A single arginine, flanked along its helix by two lysines, marked the site on V-type ATP synthase subunit F against which a nanobody was designed. Beside this helix ran a largely hydrophobic strand.

Target sequence: MSNENSSISSSTILSQVAVIGDQDTVVGFKAIGFDTFILEKKEGEDPSIMANKIISILRKSYKIIYITESLYMLAENEIEQYLANKPYPILTIVPSSSSQKNIAFDSMKKLVERALGGSFF

Starting nanobody: QVQLVQSGGGLVQAGGSLRLSCAASVRVDSINFIGWYRQAPGKQRELVADISDDGDTNYADSGKGRFTISRDNAKNTVYLQMNRLKPEDTAVYYCHAFSYGDSPIDAWGQGTQVTVSS

The predicted pose of the binder on its target:
Amino acid sequence: MSNENSSISSSTILSQVAVIGDQDTVVGFKAIGFDTFILEKKEGEDPSIMANKIISILRKSYKIIYITESLYMLAENEIEQYLANKPYPILTIVPSSSSQKNIAFDSMKKLVERALGGSFF
Amino acid sequence: QVQLVQSGGGLVQAGGSLRLSCAASVRVDSINFIGWYRQAPGKQRELVADISDDGDTNYADSGKGRFTISRDNAKNTVYLQMNRLKPEDTAVYYCHAFSYGDSPIDAWGQGTQVTVSS
């Protein structure tokens, strides 16, 4: 039997959470129901175009957005200007190192587990 | 394979108006964001305006209050109405469509010149 009935409440919570990053970083979060946005830096593309793509995602109604460190740094000024004096979304940076990525993943897993009342993974 | 066909543009005196059009080969209300960038000589390409699939509009400060983006779903076309044009609006304007779902889109039109003479 699918998780569809038990996931109505969890689907609502997870629909308020998004992850922005490269394919390798976000692939593990698709299965748990986060909205994922794969943004890869294109060689030769003006950085302002990537910044605008990120801001467009921030304009959606997510409550929590996780973003990789490399993408955050590309658009830091634009992101911080957009977020000034806004309560949402809460932006959390996923670190670039493998050990810090594991810590960030564990933190997101615990957040989802608390919201869903148990282990999700 | 999304095609964006731009029209409009040209030469206009300062204070004048132009309307840019961008017709898409797919439904414009299914594109997450579609709008315009512009690039003046020696400058980087910058956002002018966009409209989301749910109808939310966003404007850069440079055109806020003078430019209006709109969408006609029946004609599959997005418009940029530019009023009270200034010489600093002179640039090549590019239509841009962006979607990140199961059918991702990252497409550019070929550009149209807008020249505003003083």

All structures and outcomes were computed rather than measured, with the effect of each substitution inferred from how a predictive model rated the interface. Residues were numbered sequentially along each chain, not by an antibody scheme.

In the starting complex, the binder's Asp50 and Asn58, in the second complementarity-determining region (CDR2), met the target's arginine, Arg59. Binder framework residues Tyr37, Leu47 and Trp108 together covered target Ile49 and Asn52, while CDR3 reached target Lys53 and the strand. Each round made one substitution in the working design, the best binder up to that point, and only improvements were carried forward.

In round 1, the p.Tyr100Met variant was predicted to bind as tightly as the starting design. In CDR3, the tyrosine had rested against target Phe37, whereas methionine extended along Phe37, Ile38 and Leu39. A flexible, nonpolar chain appeared to suit this strand, although its wider reach brought no advantage.

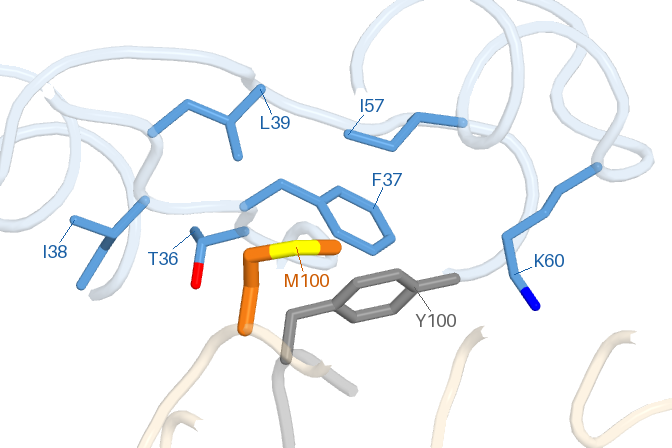
The p.Tyr100Met substitution, with the old side chain in gray, the new one in orange and target residues, including Phe37, Ile38 and Leu39, in blue. Dashes in these pictures mark polar contacts in a single prediction; the discussion ignores those that don't recur across predictions.

When p.Phe98His was introduced in round 2, computed binding stayed about the same. Histidine preserved this CDR3 residue's contacts with target Leu39 and Lys53, and binder Tyr100 also came to touch Leu39. A smaller, more polar ring seemed an adequate replacement.

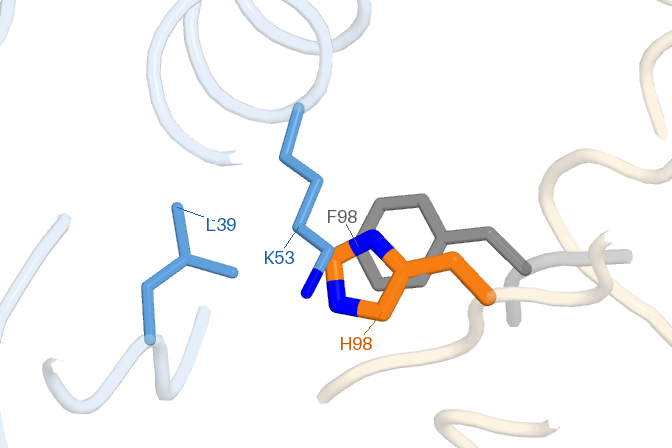
The p.Phe98His substitution beside target Leu39 and Lys53.

Round 3 concerned p.Phe33Gln, which left predicted binding essentially unchanged. The CDR1 phenylalanine had leaned on target Ser56, while glutamine only grazed Asn52, Lys53, Ser56 and Arg59 along the helix. A new contact between binder Tyr100 and target Ile57 may have offset the loss of the ring.

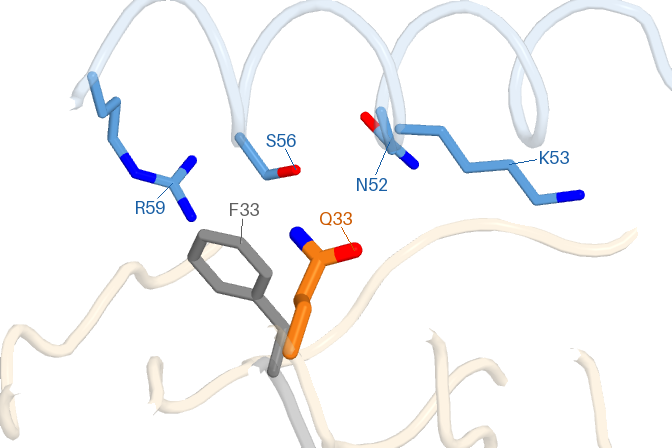
The p.Phe33Gln substitution with target Asn52, Lys53, Ser56 and Arg59.

In round 4, the p.Phe33Asn variant was predicted to bind more tightly, and it became the working design. Asparagine exchanged the ring's packing against target Ser56 for slight contact with Ser56 and Arg59, and binder Tyr100 again reached target Ile57. Since glutamine had produced the same Ile57 contact without benefit, the shorter amide may simply have fitted better against this polar face of the helix.

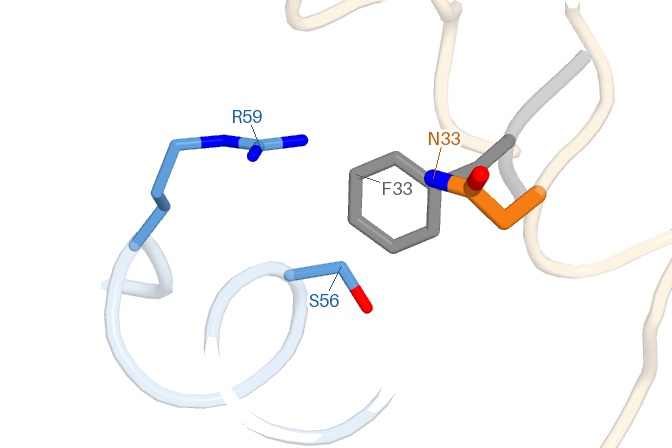
The p.Phe33Asn substitution beside target Ser56 and Arg59.

When p.Asp50Asn was introduced in round 5, modelled binding weakened sharply. The CDR2 aspartate had formed a salt bridge with target Arg59, but asparagine merely brushed target Asn52. Binder Asp56 also lost its bridge to Arg59. Because the two side chains are nearly identical in size, the result pointed to a need for negative charge at position 50.

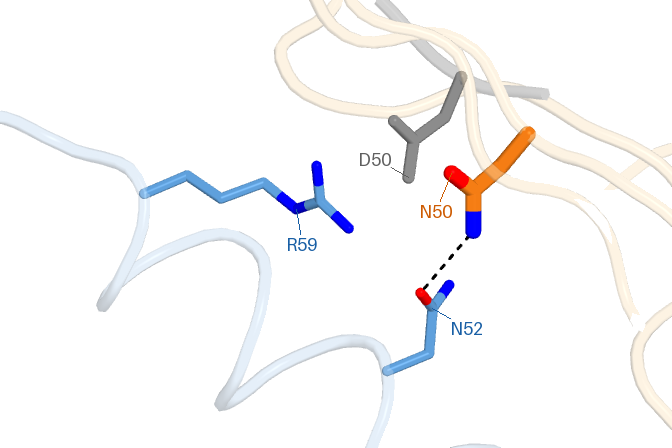
The p.Asp50Asn substitution with target Asn52 and Arg59.

Round 6 tested p.Asn58Asp, which hurt predicted binding. The CDR2 asparagine had lain against target Arg59, and aspartate kept that contact while adding a salt bridge. Binder Tyr100 also gained a hydrogen bond to target Ser56. However, the bridges from binder Asp53 to target Lys60 and from binder Asp56 to Arg59 disappeared, suggesting that another carboxylate disturbed an already acidic loop.

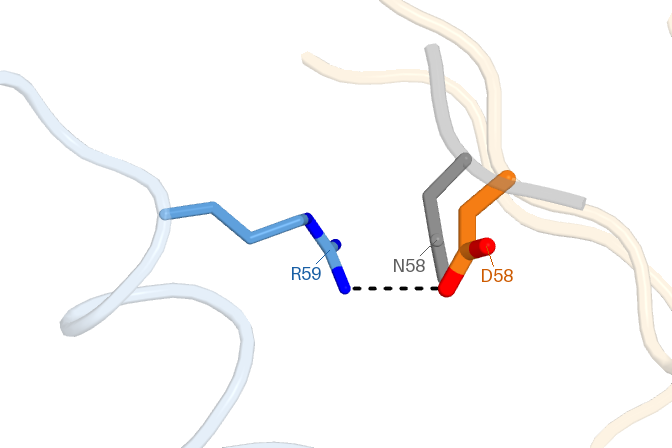
The p.Asn58Asp substitution beside target Arg59.

In round 7, the complex with the p.Tyr100Phe variant was computed to be about as tight as that with the working design. Both rings contacted target Phe37, Leu39 and Ile57, so the tyrosine hydroxyl appeared dispensable. Binder Asp53 lost its salt bridge to target Lys60 without evident cost.

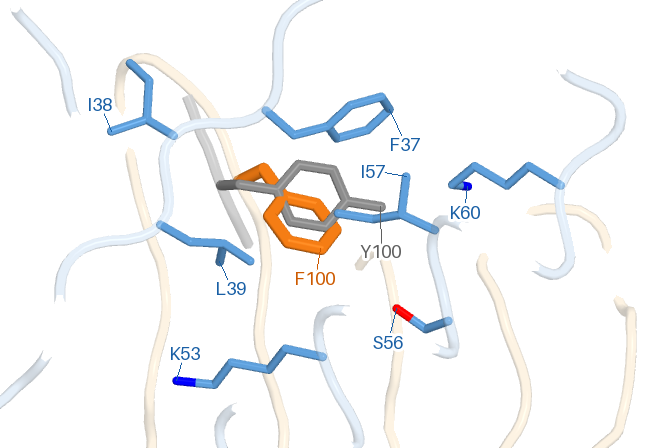
The p.Tyr100Phe substitution among target residues including Phe37, Leu39 and Ile57.

With p.Phe98Gln in round 8, binding was expected to weaken. Glutamine stayed against target Lys53, as phenylalanine had, and binder Tyr100 gained hydrogen bonds to target Ser56 and the Ile38 backbone. Binder Asp56 lost its bridge to target Arg59. A flexible polar amide may have covered the lysine's hydrocarbon stem less well than either ring.

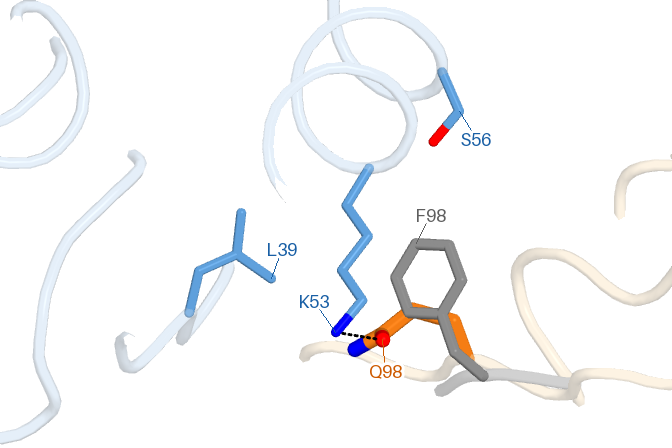
The p.Phe98Gln substitution with target Leu39, Lys53 and Ser56.

Round 9 examined p.Tyr100Ile, which greatly reduced predicted binding. Isoleucine retained target Phe37 and Ile57 but traded Leu39 for Lys60, and binder Asp56 again parted from target Arg59. As methionine and phenylalanine had been tolerated, shape probably mattered alongside hydrophobicity: a short chain that branches near the backbone may have been unable to stretch to Leu39.

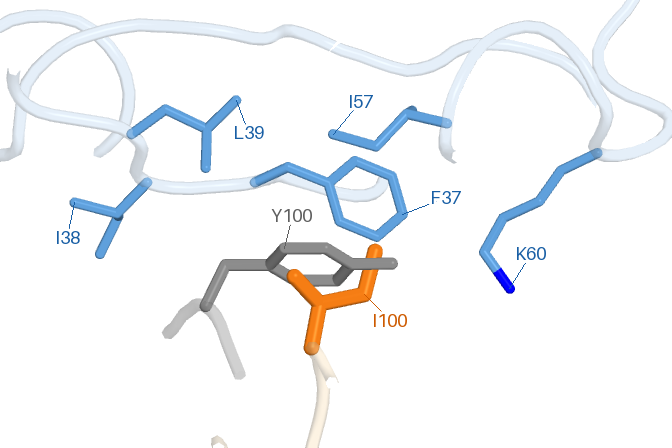
The p.Tyr100Ile substitution near target Phe37, Leu39, Ile57 and Lys60.

In round 10, the p.Phe98Leu variant was predicted to bind about as tightly as the working design. Leucine kept the contact with target Lys53 and added Leu39, indicating that a nonpolar chain could stand in for the ring. Elsewhere, binder Gln44, Arg45 and His96 gained contacts with target Asp46, Ile49 and Lys53, respectively, and binder Asp56 lost its salt bridge, with no net effect.

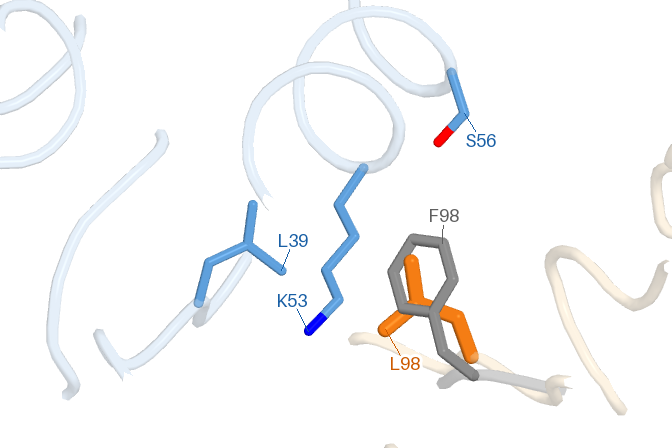
The p.Phe98Leu substitution with target Leu39, Lys53 and Ser56.

When p.Asp56Glu was introduced in round 11, modelled binding stayed about the same. The CDR2 aspartate had paired with target Arg59, whereas the longer glutamate found no lasting partner. This salt bridge therefore seemed to contribute much less than the one from binder Asp50.

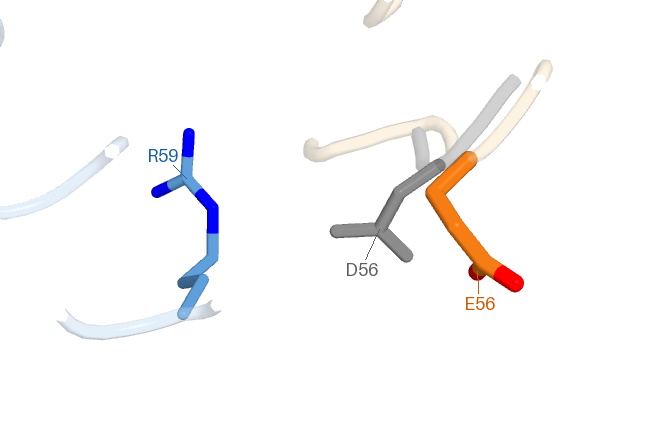
The p.Asp56Glu substitution beside target Arg59.

Round 12 concerned p.Tyr100Gln, which impaired computed binding. Of the tyrosine's contacts with target Phe37, Leu39 and Ile57, glutamine kept only the first, and binder Asp56 lost its bridge. Binder Asn33 settled against target Ser56 and the backbone of binder Arg45 hydrogen-bonded to target Ser48, but these gains apparently could not make up for placing a polar amide on a hydrophobic patch.

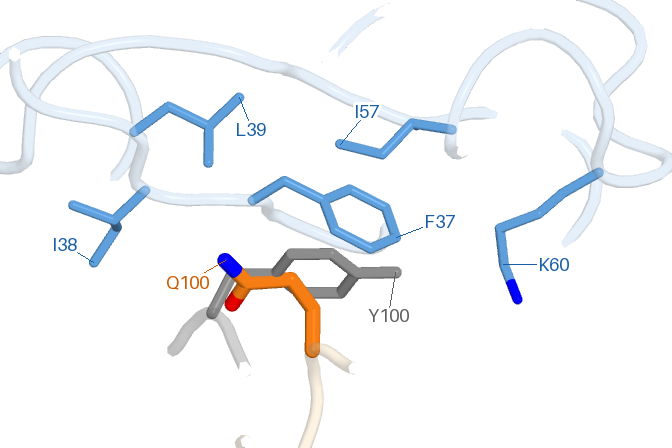
The p.Tyr100Gln substitution near target Phe37, Leu39 and Ile57.

In round 13, the p.Asp56Gly variant roughly matched the working design in predicted affinity. Removing the side chain abolished the salt bridge to target Arg59 and left no stable contact at this position, while binder Tyr100 gained a hydrogen bond to the backbone of target Lys53. Together with the glutamate result, this suggested that loss of the bridge alone did not explain the earlier declines.

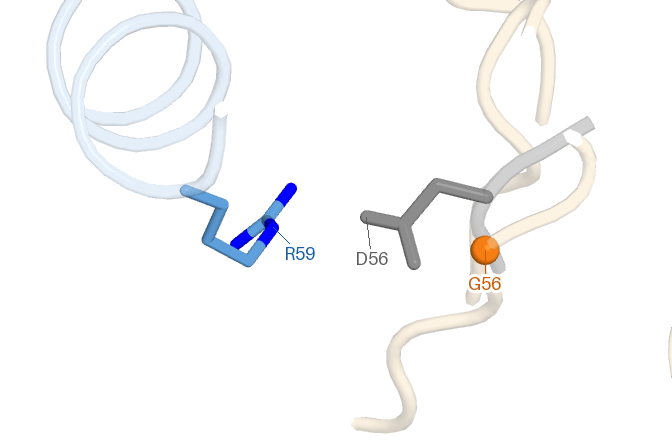
The p.Asp56Gly substitution beside target Arg59.

With p.Phe98Asp in round 14, binding was predicted to weaken severely. Aspartate maintained the contact with target Lys53 and even formed a salt bridge to it, and binder Tyr100 also touched that lysine. The contacts alone thus did not explain the result. Stripping water from a carboxylate near target Leu39 may have cost more than the ion pair returned.

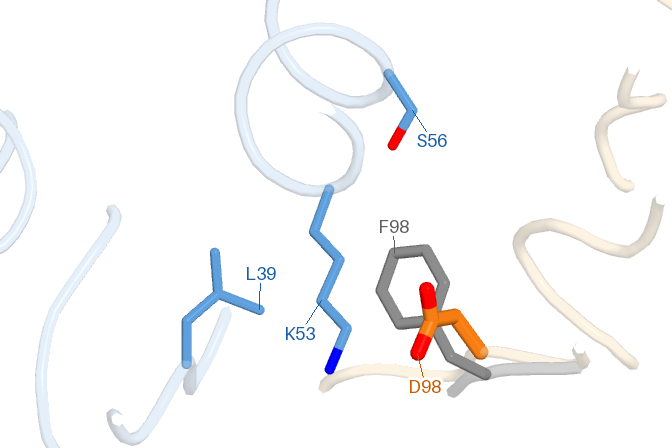
The p.Phe98Asp substitution with target Leu39, Lys53 and Ser56.

Round 15 tested p.Asp54Leu, which reduced modelled binding. The CDR2 aspartate had only skimmed target Lys60, leucine made no persistent contact, and binder Asp56 lost its bridge to target Arg59. These small changes offered little explanation, although the aspartate may have supplied longer-range attraction to the basic helix.

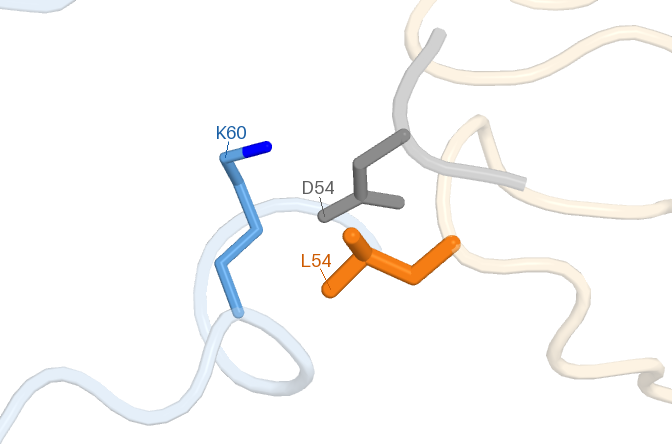
The p.Asp54Leu substitution beside target Lys60.

In round 16, the p.Ser52Leu variant was predicted to bind more tightly, and the substitution joined p.Phe33Asn in the working design. Serine had made no consistent contact from this CDR2 position, whereas leucine reached target Ser56 and Arg59. New hydrogen bonds linked binder Asn33 to target Ser56, binder Asp50 to target Asn52, and the backbone of binder Asp56 to target Arg59. Leucine probably filled a gap beside the arginine and steadied the surrounding polar groups.

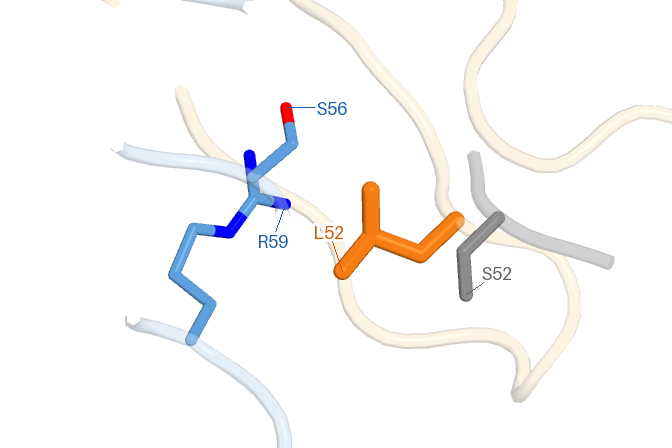
The p.Ser52Leu substitution with target Ser56 and Arg59.

When p.Phe98Pro was introduced in round 17, computed binding improved, and the substitution was retained. Like phenylalanine, proline rested on target Lys53. Binder Tyr100 gained contact with that lysine and a main-chain hydrogen bond with target Ile38, while binder Asp50 switched its hydrogen bond from target Asn52 to Ser56. Binder Asp102 and Asp106 lost their respective salt bridges to target Lys30 and Lys42. Proline restricts the backbone and may have held CDR3 in a favorable shape while keeping the position nonpolar. The Ile38 bond alone seemed insufficient, having also appeared with p.Phe98Gln.

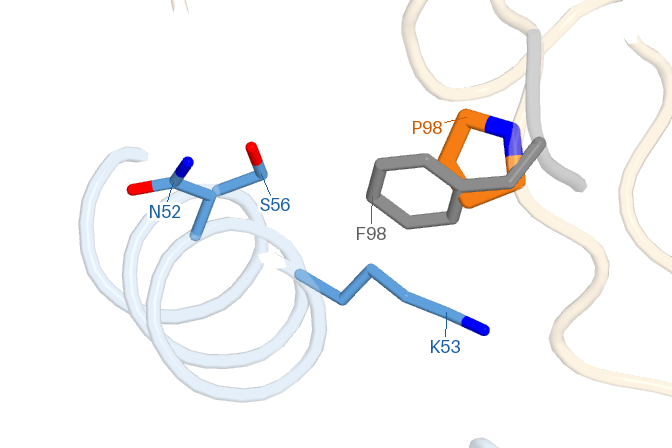
The p.Phe98Pro substitution with target Asn52, Lys53 and Ser56.

Round 18 examined p.Asp53Gln, which severely weakened predicted binding. The CDR2 aspartate had formed a salt bridge with target Lys60, but the variant could not be placed reliably on the target, leaving its contacts unknown. Loss of charge was a plausible cause. Because the bridge had vanished harmlessly with p.Tyr100Phe, however, the aspartate may also have supported the loop's shape.

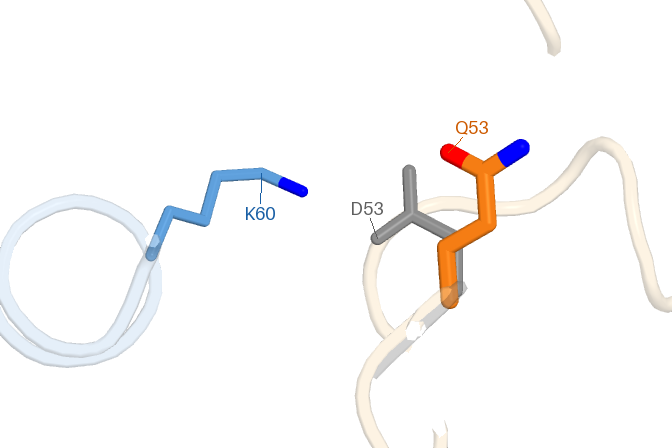
The p.Asp53Gln variant superimposed on the pose of the working design, beside target Lys60.

The best design overall combined p.Phe33Asn, p.Ser52Leu and p.Phe98Pro. It was predicted to bind far better than the starting nanobody, and its interface was modelled with confidence.

Final sequence: QVQLVQSGGGLVQAGGSLRLSCAASVRVDSINNIGWYRQAPGKQRELVADILDDGDTNYADSGKGRFTISRDNAKNTVYLQMNRLKPEDTAVYYCHAPSYGDSPIDAWGQGTQVTVSS

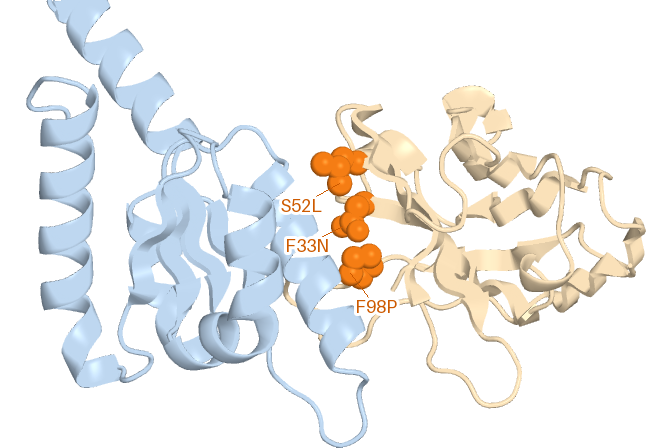
The whole final complex, with the target in pale blue, the binder in pale orange and the side chains that differ from the start as orange spheres.

Overall, the predictions favored a binder that met target Arg59 and Lys60 with an acidic CDR2, retaining Asp50, Asp53 and Asp54, while binder position 56 was permissive. Near target Ser56, they favored a short amide at binder position 33 and leucine at 52. In CDR3, proline was preferred at 98, against target Lys53, and position 100 called for an aromatic or long, unbranched nonpolar side chain on the patch formed by target Phe37, Leu39 and Ile57. Binder Tyr37, Leu47 and Trp108 continued to cover target Ile49 and Asn52, and binder Asp106 still paired with Lys53, but none of these was varied.

The predictions disfavored neutral replacements at binder positions 50, 53 and 54, an added acid at 58 or 98, glutamine at 98 or 100, and isoleucine at 100. Despite the site's positive charge, they favored a closer fit around the existing salt bridges over the addition of new ones.